The target is the RNA polymerase sigma factor SigI from Mycobacteriaceae.

Target sequence: MAGAAPAAVGVDAAEHRQVTDAFITACANGDLAALASVLDPSVWGVGTVLTDPALRQVNHGRHDVATNLLRYLGPGATVVSAAEPVLLAYDRRRLFAVVVLTIRDGLVLKIEATADPSARTQ

Starting minibinder sequence: SLAELLAEFVVVLNMWEEAVEAGSPAAKEIAKRLYKKLKKVFKKIAEEVNREMEEEEEEEEEEGGGGKNKNN

Every structure and every effect on binding described here is a computed estimate, and none has been measured.

We begin with F9H and V10L in the binder's first helix, which together are predicted to shift binding unfavorably. F9 lies against V98 and T114 on the target's strands, and histidine keeps only V98. L10 reaches the target's P85 and V100, and small gains appear elsewhere, but these do not compensate. A polar ring may suit this largely nonpolar patch less well, though the pair cannot be separated. We keep the starting design.

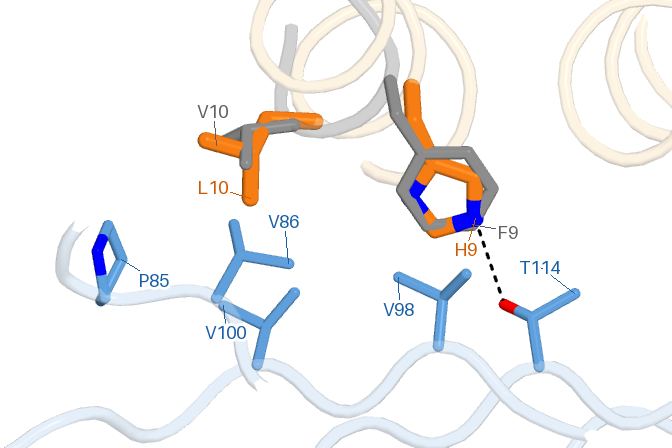
F9H and V10L near the target's P85, V86, V98, V100 and T114, with old side chains in gray, new ones in orange and target residues in blue. In every panel, a dashed line is a polar contact in that particular model; only those that persist from model to model count as bonds in the text.

In round two, the model says that F42S likely diminishes binding a great deal. F42, in the binder's second helix, nestles among the target's L50, A97, V98, T114 and D116. With serine there, the binder can no longer be placed reliably on the target. A small polar side chain cannot cover that surface, so we infer that the ring is an anchor. The edit is dropped.

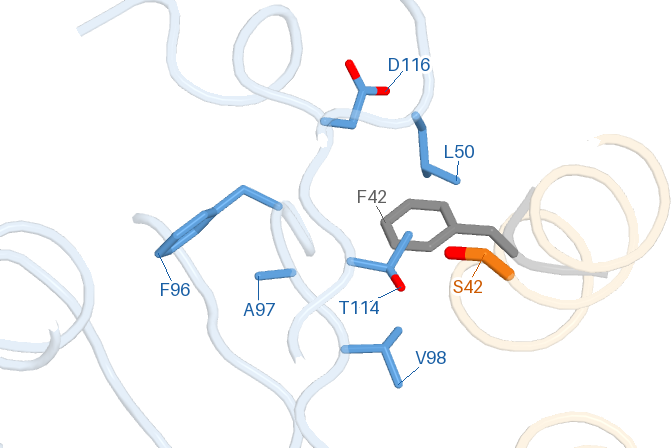
F42S with the target's L50, F96, A97, V98, T114 and D116.

Once Y35F is made in the second helix, the binder is expected to grip the target more tightly. The tyrosine hydrogen-bonds to the backbone of the target's V49 and L50 and rests on L50 and P53. Phenylalanine gives up the hydrogen bonding, keeps the packing and adds the target's T48. A hydroxyl must shed water to enter an interface, and this one perhaps does not repay the cost. Y35F is carried into the best design so far.

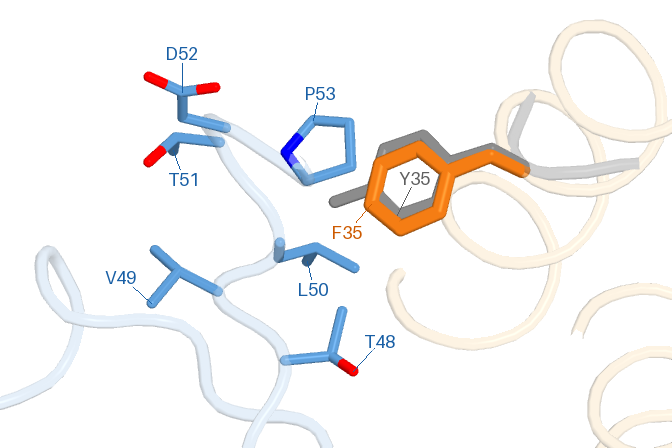
Y35F beside the target's stretch from T48 to P53.

Round four pairs F9Q with W16S, and the predicted call is that binding is sharply down. In the first helix, F9 covers the target's V98, V100 and T114, while W16 lies against its T48 and R56. With both rings replaced by polar groups, no dependable binding arrangement emerges. Lost packing is the likely cause, but we cannot say which ring matters more. Both stay.

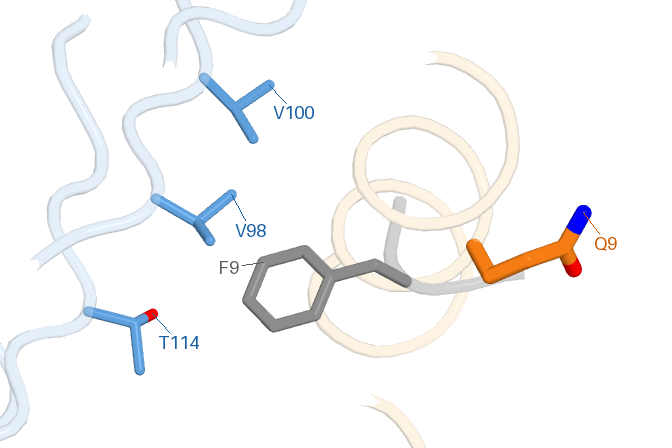
F9Q, laid onto the earlier design's pose, with the target's V98, V100 and T114.

Placed in the best design so far, E17V and F42L shift predicted binding very unfavorably. The binder's E17 forms a salt bridge with the target's K110, although it also sits near the like-charged E112. Valine cannot make that bridge, and leucine offers less surface than the ring at 42. The binder's position becomes uncertain, and either edit could be responsible. Neither is kept.

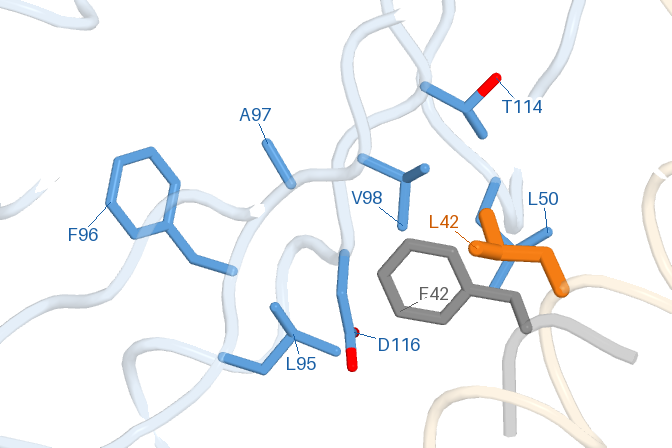
F42L among the target's L50, L95, F96, A97, V98, T114 and D116.

For round six, the model suggests that M53L has essentially no effect on binding. M53, far along the second helix, leans on the target's Y90 and R93. The shorter, branched leucine only brushes R93, and the bridge from the binder's E17 to the target's K110 also disappears. Evidently the methionine's packing contributes little, but with nothing gained, M53 remains.

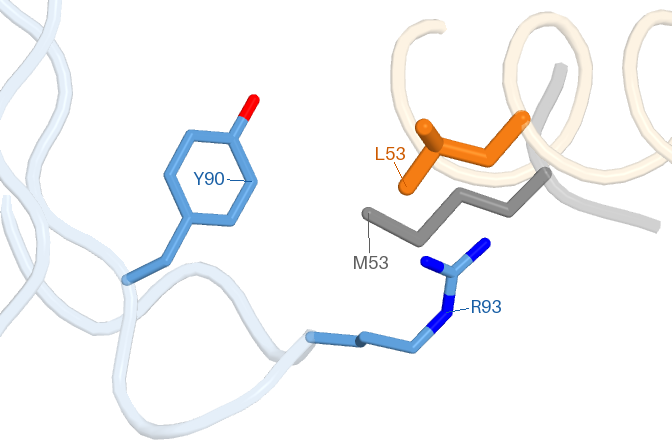
M53L next to the target's Y90 and R93.

With E17N and E21D in the first helix, the binder should hold the target more tightly, according to the prediction. N17 gives up the bridge to the target's K110, but it removes a negative charge beside E112 and hydrogen-bonds to both E112 and R56. Position 21, which only grazed the target's W44, now makes a salt bridge with R56, and the binder's V20 settles against that arginine too. Less repulsion and better pairing plausibly work together. Both edits join the best design so far.

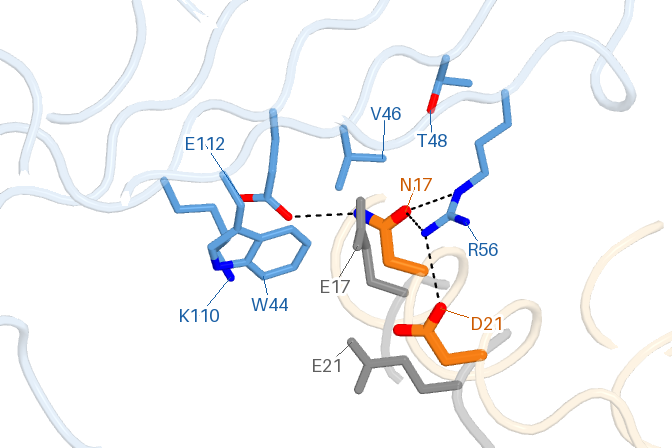
E17N and E21D with the target's W44, V46, T48, R56, K110 and E112.

The computed call for round eight, D21E with M53Q, is that binding is flat. Glutamate at 21 keeps the salt bridge to the target's R56, so in this setting charge seems to count for more than length. Q53 makes only light contact with the target's Y90 and R93, in keeping with the tolerance we saw for leucine. The best design so far is unchanged.

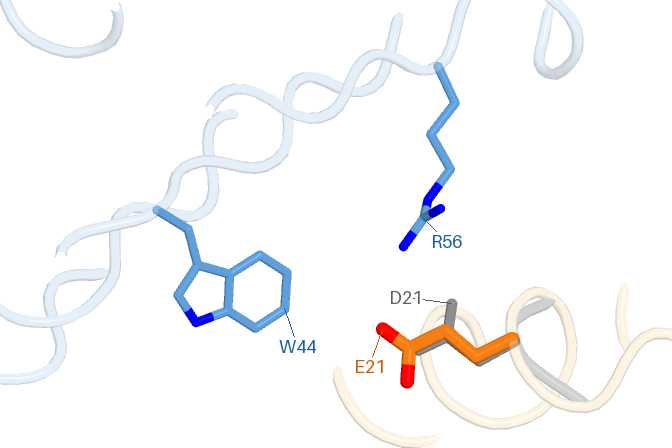
D21E near the target's W44 and R56.

Next come L6S and E47K, which move modelled binding in the unfavorable direction. Serine at 6, early in the first helix, still touches the target's V86, and position 47 in the second has no steady partner before or after. The binder's L2, F9 and V10 gain contacts, while its F42 loses the target's F96. A smaller nonpolar surface at 6 may matter, but the contacts give no clear explanation. We discard the pair.

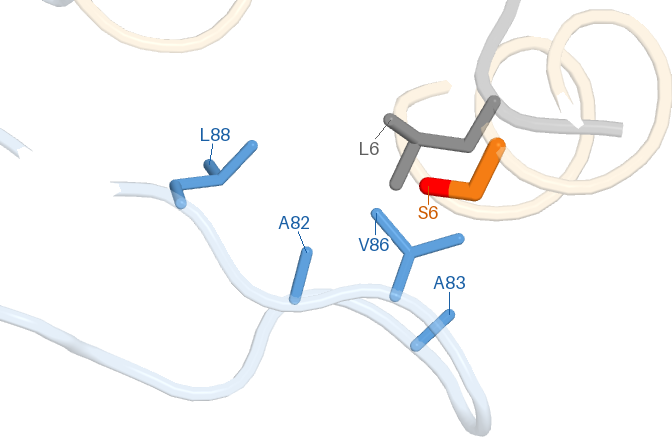
L6S with the target's A82, A83, V86 and L88.

In round ten, the model indicates that F42L with V49M likely weakens binding greatly. In the best design so far, F42 spans the target's L50, L95 through V98, T114 and D116, and the binder's V49 meets Y90 and L95. The variant has no trustworthy placement on the target. As in round five, suspicion falls on leucine at 42, though it again has a companion edit. Neither change is adopted.

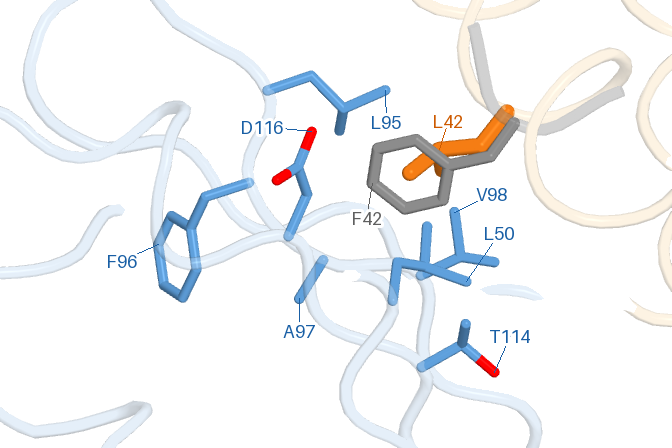
F42L facing the target's L50, L95 through V98, T114 and D116.

After N14R in the first helix, the binder is predicted to grip about as tightly as the best design so far. Asparagine hardly reaches the target's E112. Arginine forms a salt bridge with it and a hydrogen bond to the target's T102, and the binder's N17 picks up V46. Why no gain? Possibly the cost of pulling a long, charged side chain out of water and holding it still cancels the benefit. N14 stays.

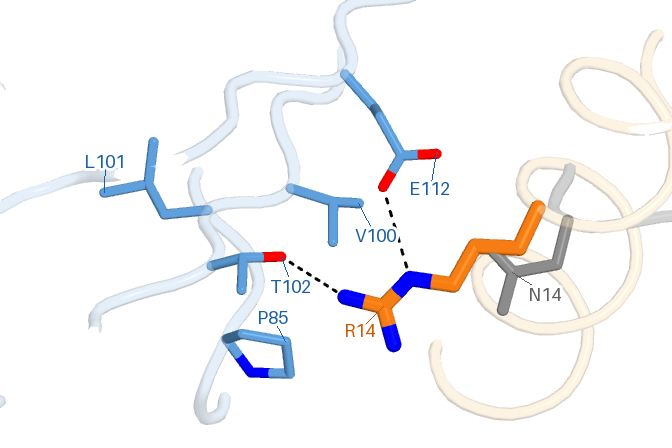
N14R with the target's P85, V100, L101, T102 and E112.

Round twelve brings N50Q and E57D in the second helix, and the model's call is that binding is up. Position 50 only skims the target's loop residue R93 in either form, and position 57 makes a salt bridge with R93 in either form. The contacts therefore do not explain the gain. Glutamine generally suits a helix better than asparagine, and aspartate might hold the bridge differently, but these are guesses. Both edits enter the best design so far.

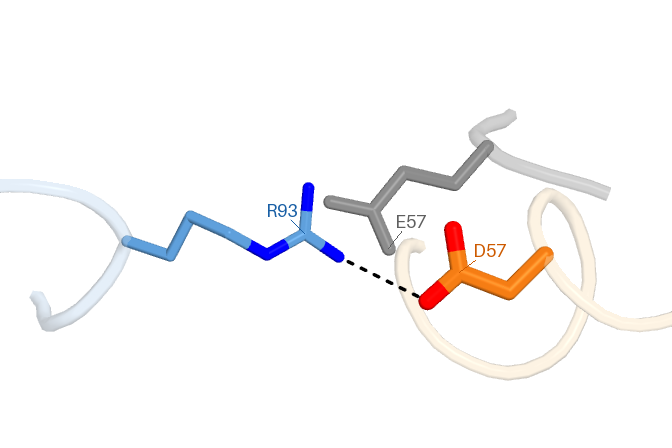
E57D beside the target's R93.

Introducing D21N and F42L shifts predicted binding strongly for the worse. Neutral N21 loses the bridge to the target's R56. L42 retains the target's L50, V98 and T114 but lets go of L95, F96, A97 and D116, which suggests that leucine underfills the site. The binder's V20 also leaves R56, and its W16 loses the target's P53 and a hydrogen bond to T48. The pair is set aside.

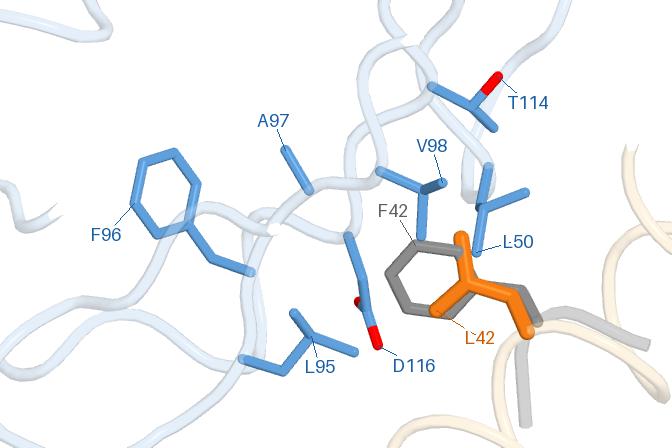
F42L against the target's L50, L95, F96, A97, V98, T114 and D116.

By the model's account, round fourteen's D21N and L38F likely reduce binding substantially. L38, in the second helix, lightly touches the target's T48, L50 and T114, and phenylalanine packs against T114 alone. Meanwhile N21 has no steady partner, N17 loses its hydrogen bond to the target's R56, and W16 again loses P53 and its bond to T48. The charge at 21 may steady this whole cluster, although the larger ring at 38 could also disturb it. We keep D21 and L38.

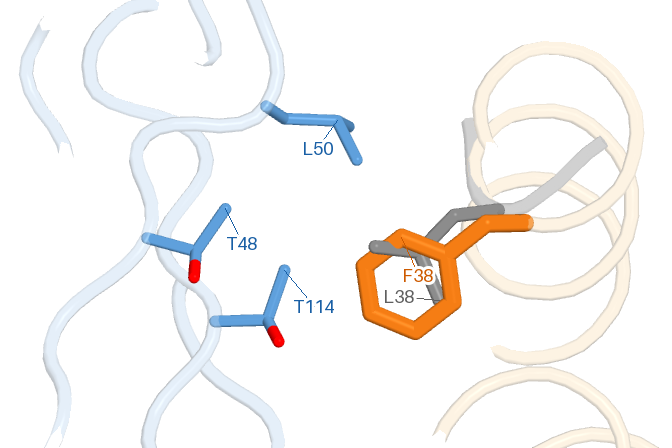
L38F near the target's T48, L50 and T114.

With F35R and A46L, the binder is expected to hold on far more loosely. R35 hydrogen-bonds to the backbone of the target's L50 and still meets P53, but gives up packing against T48 and L50. As with tyrosine, a backbone bond seems a poor bargain here. The binder's A46 sits against the target's L95, yet the larger leucine scarcely touches it, perhaps because the helix is displaced. W16 and F42 lose contacts as well, and both edits are dropped.

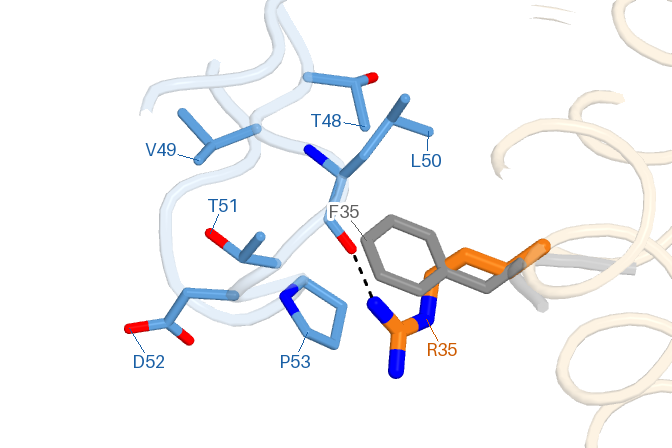
F35R alongside the target's residues T48 through P53.

For K39L with F42D in round sixteen, the prediction is that binding is far down. The binder's K39 lies against the target's L50, presumably using its hydrocarbon stem, a role leucine might fill. Aspartate at 42, however, removes the ring and brings a negative charge toward a mostly nonpolar site bordered by the target's D116. No convincing complex is found. F42D is the likelier cause, and neither edit is kept.

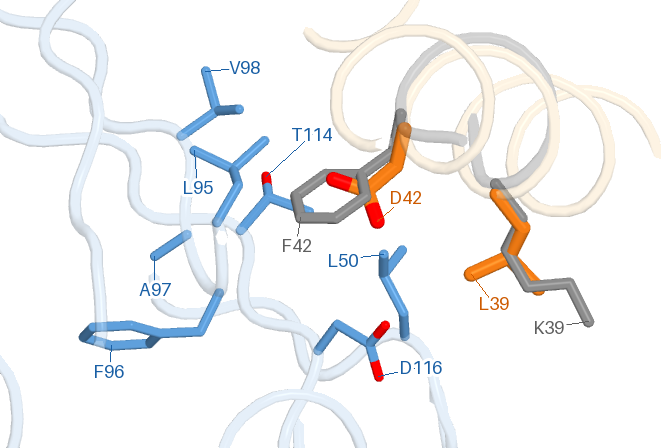
F42D and K39L, laid onto the earlier design's pose, with the target's L50, L95 through V98, T114 and D116.

V49Y, placed in the second helix of the best design so far, shifts computed binding unfavorably. The valine now only brushes the target's L88, Y90 and L95, whereas tyrosine packs against L88 and Y90. Firmer contact thus comes with a poorer prediction, and the contacts alone do not say why. The ring may be awkward to accommodate. V49 remains.

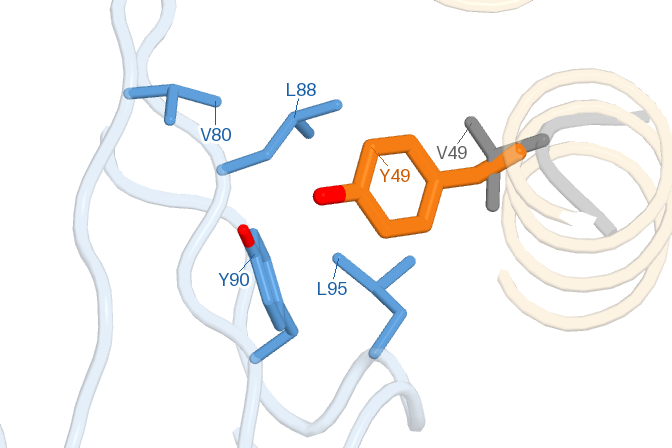
V49Y with the target's V80, L88, Y90 and L95.

In round eighteen, the model says that L13F with Q50E likely diminishes binding considerably. L13, in the first helix, fits against the target's V100 and E112, and phenylalanine keeps only E112. E50 finds no steady partner, despite the target's positive R93 nearby. The binder's W16 loses P53 and its bond to T48, and F42 loses F96. A bulky ring at 13 may unseat the helices, though its effect is not isolated. We retain L13 and Q50.

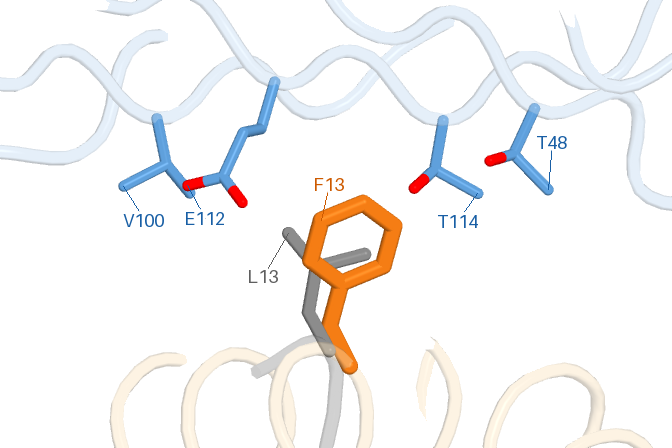
L13F among the target's T48, V100, E112 and T114.

The best design overall is the one from round twelve, carrying E17N, E21D, Y35F, N50Q and E57D. It is predicted to bind far better than the starting design, and its interface is modelled with confidence.

Final sequence: SLAELLAEFVVVLNMWNEAVDAGSPAAKEIAKRLFKKLKKVFKKIAEEVQREMEEEDEEEEEEGGGGKNKNN

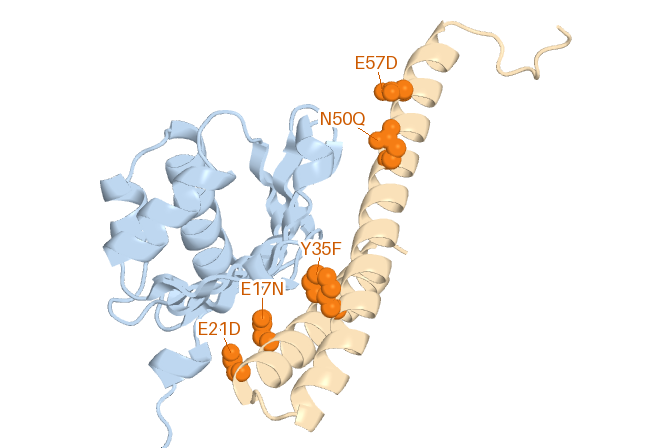
The whole final complex, with the target in pale blue, the binder in pale orange and side chains that differ from the start as orange spheres.

What does this target want? The predictions favor nonpolar packing across its strands, flanked by well-matched polar groups. The clearest anchor is the binder's F42, over the target's L50, L95 through V98 and T114. Every variant replacing it fares much worse, although only serine is tested alone. The binder's F9 against V98 and T114, W16 against T48, P53 and R56, and F35 against T48, L50 and P53 supply the other rings, with phenylalanine preferred to tyrosine at 35. Around the polar edges, the favored design has neutral N17 between the target's E112 and R56, an acid at 21 facing R56, and Q50 and D57 near R93. Binder positions 14 and 53 tolerate the changes tried.

The predictions argue against shrinking the aromatic residues or making them polar, and against extra bulk at binder position 49. On the weaker evidence of paired edits, they also discourage removing the charge at 21, putting serine at 6, or enlarging 13, 38 and 46. At this interface, a new contact is not by itself a reason to expect tighter binding.